Binding a greasy, charge-rimmed surface on a DUF2892 protein

How can a binder cover an oily helical surface while also satisfying the charged side chains around it? That is the problem posed by this site on a DUF2892 domain-containing protein from an Elusimicrobiota bacterium. Every structure and binding effect here is computed rather than measured.

Target: MLNRPATRIEDNTDQSINKRIREQAQERVARLATAPDEDVRRRMLELEYEWDVERAVEANMSLAVVATLLLGRFLDRRFYALTGVVGGFLLNHAARGWCPPLPALRRRGFRTAREIDEEHRALETALRSRSAAKDAAKQEEKKKRAAPDMAEREYIPYTD

Starting binder: SEEEEEEDELILLILIRVLIHFILLAGQPIARPRRYELREEGYGEEYVEEEAEEGEEFFYYMRLYNLIIIFILILILIAKVASQ

In silico complex, binder last:
Amino acid sequence: MLNRPATRIEDNTDQSINKRIREQAQERVARLATAPDEDVRRRMLELEYEWDVERAVEANMSLAVVATLLLGRFLDRRFYALTGVVGGFLLNHAARGWCPPLPALRRRGFRTAREIDEEHRALETALRSRSAAKDAAKQEEKKKRAAPDMAEREYIPYTD
Amino acid sequence: SEEEEEEDELILLILIRVLIHFILLAGQPIARPRRYELREEGYGEEYVEEEAEEGEEFFYYMRLYNLIIIFILILILIAKVASQ
């Protein structure tokens, strides 16, 4: 029974850890809510280069396959059995989203690509909303200059 | 010897497949869905999200297929060595 590709890591992680990771991301977004637009864009760039947990696990386990393979060739053939074990765990990680180092990496805060993308989109939405607010303010100012008598109509409420 | 040549061939094939695996890791599009949004206005976000999910599934299955081949080659190597 295979987990869905997008959530297989989260499904195999303790929910308290998943919650902590999400809360930490939300806290970072909240701290940037009052920050200059430049700081928000810099954080978004940092997120684009953040390495997700899947890449970290698969790269390290693949290096372990190579290392144990070479040990089996040049030191002792019994290392090929270890190569098989590491390869099996690597395949299990790719298929089911679990491997021996996964709990440790998740506890250290390594995030899935989906989790990283959630923070990136939250920051992008914040920037877009700031841009929309600026555009709305410009349109109000433009409307007031184009029709000075309209200032008297602001005294007479007819819409909210 | 012929046995050493066969062992070395299997090792070479496994190493080539591991290299392909690293290339697939580097080619994952998950980290860059934002590029499509820069070309599109607001509604492009939905397109970018859908394309990212499709690309993610494509690279996932390519990685999985390649890892299955790596594991099979390792098992063949083990079986060959055990038969000596």

The binder has two helices, both presenting hydrophobic side chains to the target, with salt bridges around them. Residue numbers refer to the binder unless marked as the target's.

What do E53D and F71T do to the starting design?

Prediction: The pair is tolerated. F71 lies over target G87, G88 and L91, where the glycines leave room for a ring; threonine reaches only the leucine. Position 53 loses a marginal contact. The smaller footprint has no evident cost, and the starting design stays.

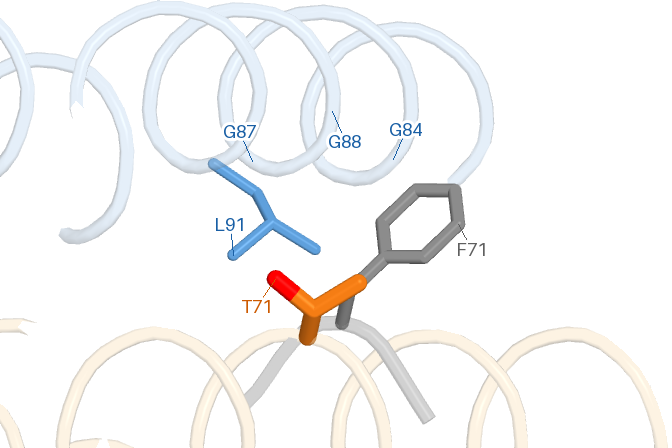
F71T beside target G84, G87, G88 and L91, with the old side chain gray, the new one orange and target residues blue. These views use one predicted model apiece and draw its polar contacts as dashes; the text goes by what most predictions agree on, which may be fewer bonds.

How does a design with Y36F and L64F fare?

Prediction: Affinity is essentially unchanged. F64 keeps leucine's contacts with target A94 and A95 and adds target L2 and L91, so a ring fits here. Neither residue at position 36 engages the target steadily. Both mutations are dropped.

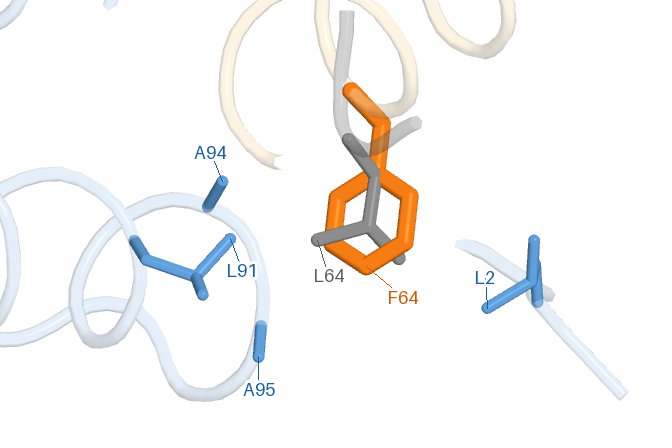
L64F with target L2, L91, A94 and A95.

What about E37Q with V81A?

Prediction: This scores level with the start and is not kept. Near the end of the second helix, V81 rests against target R77 and Y80, while alanine retains just the tyrosine. Position 37 has no steady partner either way.

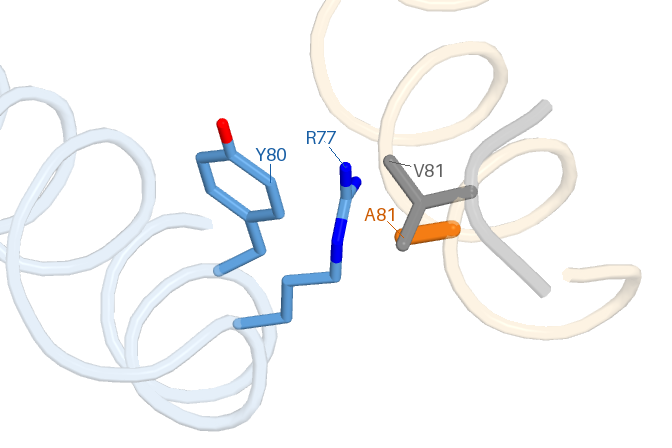
V81A with target R77 and Y80.

What follows from Y61I and L77Y?

Prediction: The pair is damaging and is discarded. Like leucine, Y77 lies against target Y80, adding a hydrogen bond to it and a contact with target L69. However, E7 loses its hold on target Y80, and L15 loses target L69. The ring may crowd out its neighbors, although Y61I, which removes a faint contact with target P5, could share the blame.

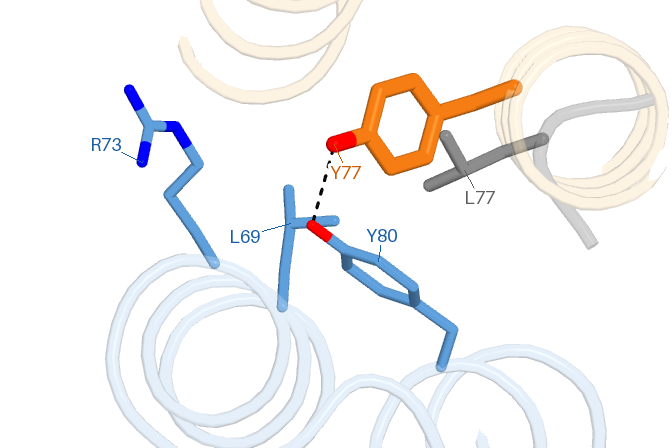
L77Y with target L69, R73 and Y80.

How do R34K and Y61R compare with the start?

Prediction: They make little difference and are left behind. R34 forms a salt bridge with target E48 and a hydrogen bond with target H120; lysine loses both and only grazes target R121. Position 61 remains peripheral. Those arginine contacts therefore seem dispensable.

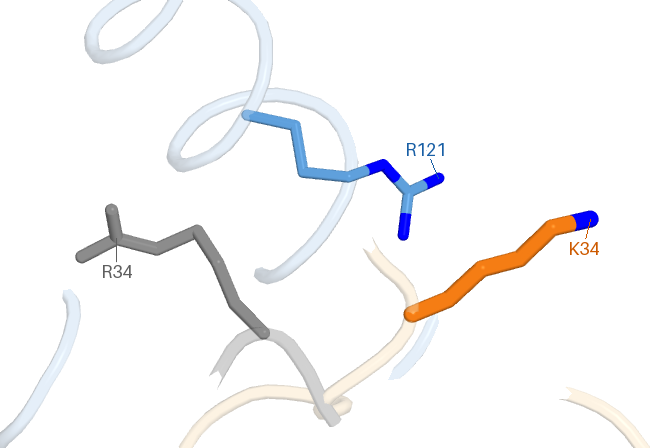
R34K near target R121, with the old binder laid onto the new pose.

What is the effect of P33R with Y61Q?

Prediction: Affinity increases, making this the best design so far. P33, in the first helix, merely brushes target D117, whereas arginine forms a salt bridge with target E48 and a hydrogen bond with target Y49. R35 also pairs with target D117, while Q61 has no steady contact. Positive charge suits this acidic patch, and removing proline may regularize the helix, but neither mutation is tested alone. Both carry forward.

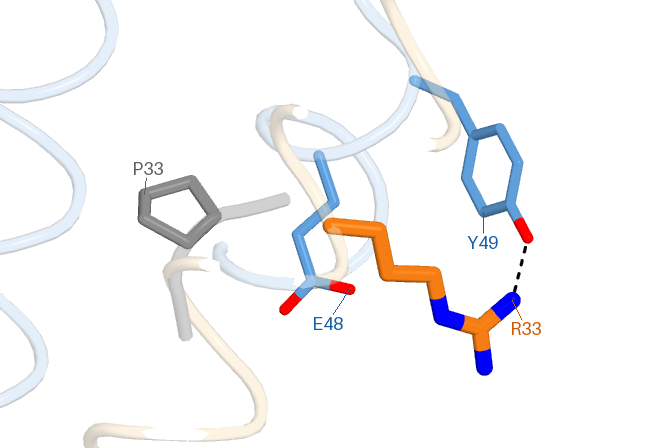
P33R with target E48 and Y49, with the old binder laid onto the new pose.

On this new background, what do E9Y and R35K do?

Prediction: They are tolerated, but not adopted. K35 preserves the salt bridge to target D117 and avoids arginine's proximity to the like-charged target R121. Elsewhere, R32 loses its bridge to target D52, possibly offsetting any benefit. Position 9 stays outside the interface.

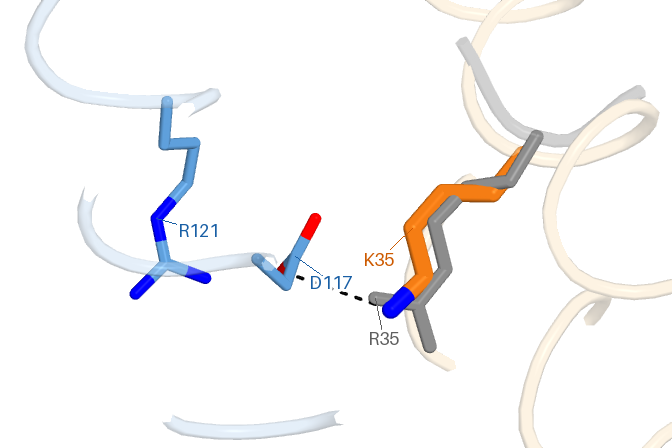
R35K with target D117 and R121.

Where does I11T with E40Q land?

Prediction: It scores alongside the best design so far, which stands. I11 contacts target L69 and R73, and the smaller, polar threonine keeps only the leucine. Q40 removes a negative charge near target E48. A small loss and a small gain might cancel, or both may be negligible.

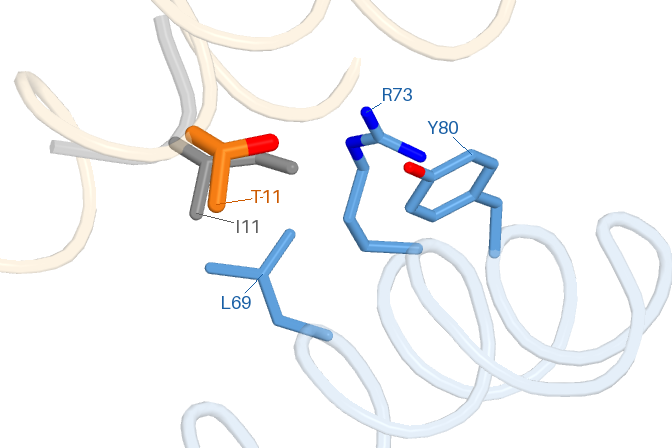
I11T with target L69, R73 and Y80.

What happens with P29A and Y36F?

Prediction: The effect is positive, and both mutations are kept. Y36 by now sits against target E48 and H120; phenylalanine holds these and adds target D117, while R39 gains a hydrogen bond to target H120. Position 29 contacts the target only lightly before and after, but alanine favors a helix more than proline does, so the benefit could come through the backbone.

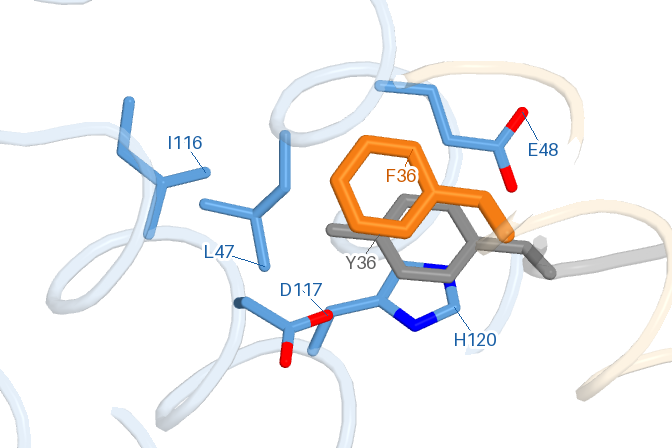
Y36F with target L47, E48, I116, D117 and H120.

How does the binder respond to I11V and L77T?

Prediction: Affinity holds about steady, and the pair is set aside. V11 still reaches target L69 and R73, and T77 still meets target Y80. Shorter side chains evidently suffice for these contacts.

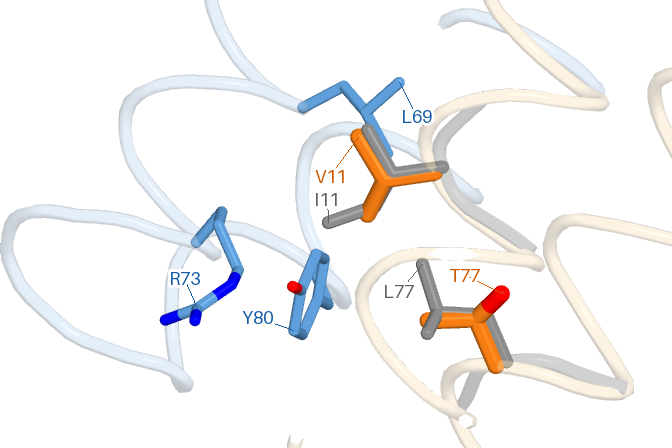
I11V and L77T with target L69, R73 and Y80.

What comes of G27L with F36Y?

Prediction: The combination is neutral and is not retained. The restored hydroxyl hydrogen-bonds to target D117 in place of phenylalanine's packing there, while R39 loses its bond to target H120. Position 27 has no steady contact. Since tyrosine serves about as well, P29A may have mattered more in the preceding gain.

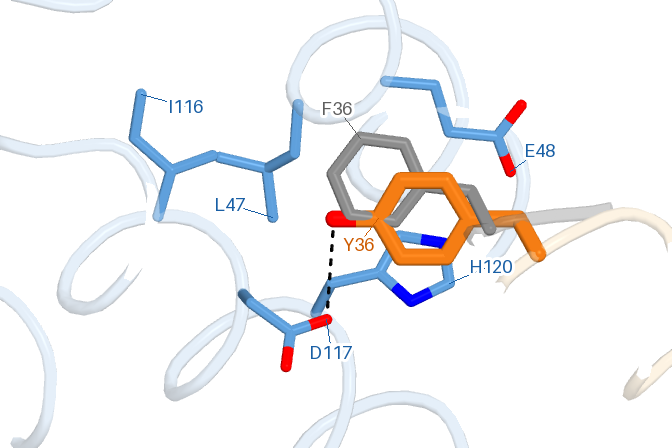
F36Y with target L47, E48, I116, D117 and H120.

What if R34E accompanies V81A?

Prediction: Both are tolerated, leaving the best design so far in place. R34 no longer engages the target steadily, nor does glutamate, which may be why reversing the charge costs nothing evident. A81 again gives up target R77 and keeps target Y80.

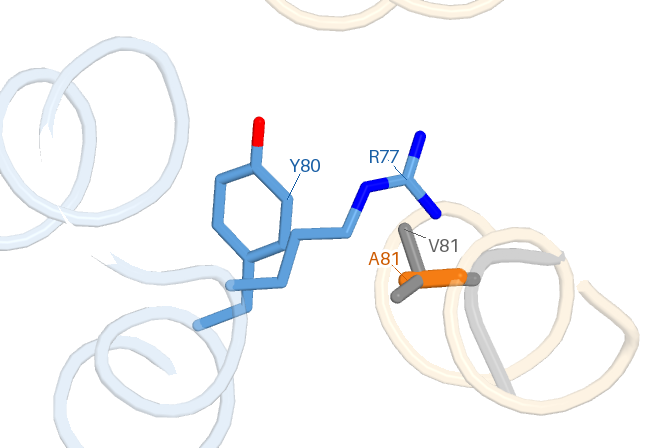
V81A with target R77 and Y80.

And F36Y paired with E54S?

Prediction: No appreciable change in affinity is expected, and neither is kept. Y36 again hydrogen-bonds to target D117 while resting against target E48 and H120. Binder position 54 stays out of contact. This supports the view that either ring suits position 36.

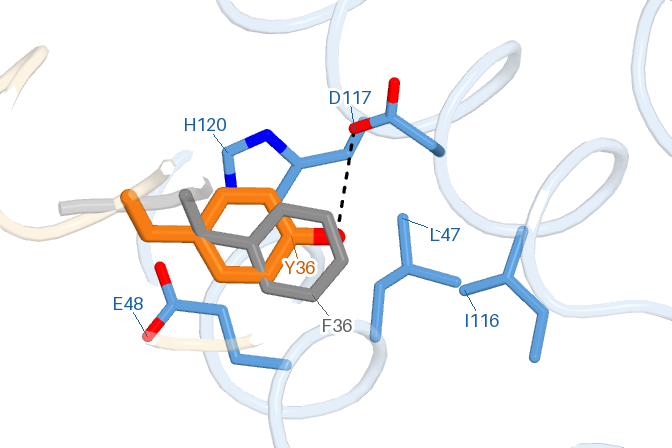
F36Y with target L47, E48, I116, D117 and H120.

What do F22H and L77M bring?

Prediction: The design scores about the same and is passed over. F22 covers target A59, S62 and L63; histidine keeps the nonpolar contacts and hydrogen-bonds to the serine. M77 retains target Y80 and reaches target L69, which L15 loses. L15 also lost that contact with Y77, but E7 keeps its hold here, suggesting that flexible methionine is easier to accommodate.

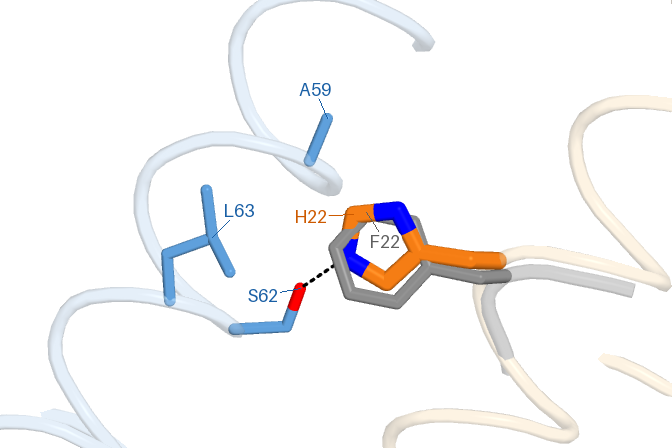
F22H with target A59, S62 and L63.

What results from R35K with G44D?

Prediction: The pair is advantageous and is carried forward. R35 at this stage only skims target D117, whereas lysine forms a salt bridge with it. D44, in the loop between the helices, brings negative charge to the fringe of target R128. R32 gains a bridge to target D52 and hydrogen bonds to the target backbone at L47 and E48. R35K brought no gain with E9Y, so G44D or the changed background may matter.

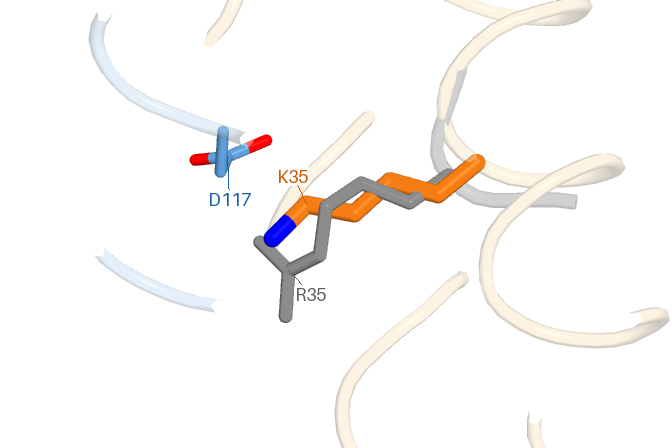
R35K with target D117.

This last design is the best overall. It carries P29A, P33R, R35K, Y36F, G44D and Y61Q, and is predicted to bind far better than the start, with a confidently modelled interface.

Final binder: SEEEEEEDELILLILIRVLIHFILLAGQAIARRRKFELREEGYDEEYVEEEAEEGEEFFYQMRLYNLIIIFILILILIAKVASQ

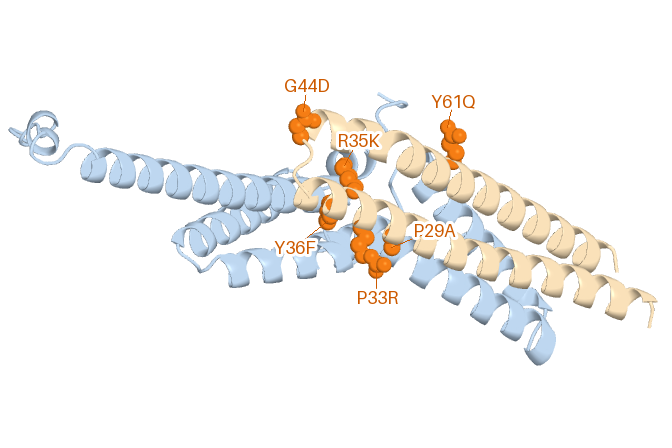
The final complex, with the target pale blue, the binder pale orange and side chains that differ from the start as orange spheres.

What, then, does this target want? The predictions favor a largely hydrophobic core. I11, I14, L15, V18, F22 and L25 follow the target from R55 to R73, while L64, L67, I68, F71, I74, L77, I78 and V81 cover it from R77 to A95. Many of these are never varied, but smaller residues are tolerated at 11, 71, 77 and 81, as are histidine at 22 and phenylalanine at 64.

The predicted gains cluster around the end of the first helix and the adjoining loop, always from paired mutations. The favored design has alanine rather than proline at 29, arginine at 33 against target E48 and Y49, an aromatic ring at 36, and aspartate at 44. Positive side chains at 32, 35 and 39 meet target D52 and D117. Elsewhere on the rim, D8 pairs with target R73, E45 and E49 with target R121, and R63 with target E54 and E58.

The predictions argue against tyrosine at 77, at least together with isoleucine at 61, and more generally against adding a contact at the expense of an existing one, such as that between E7 and target Y80.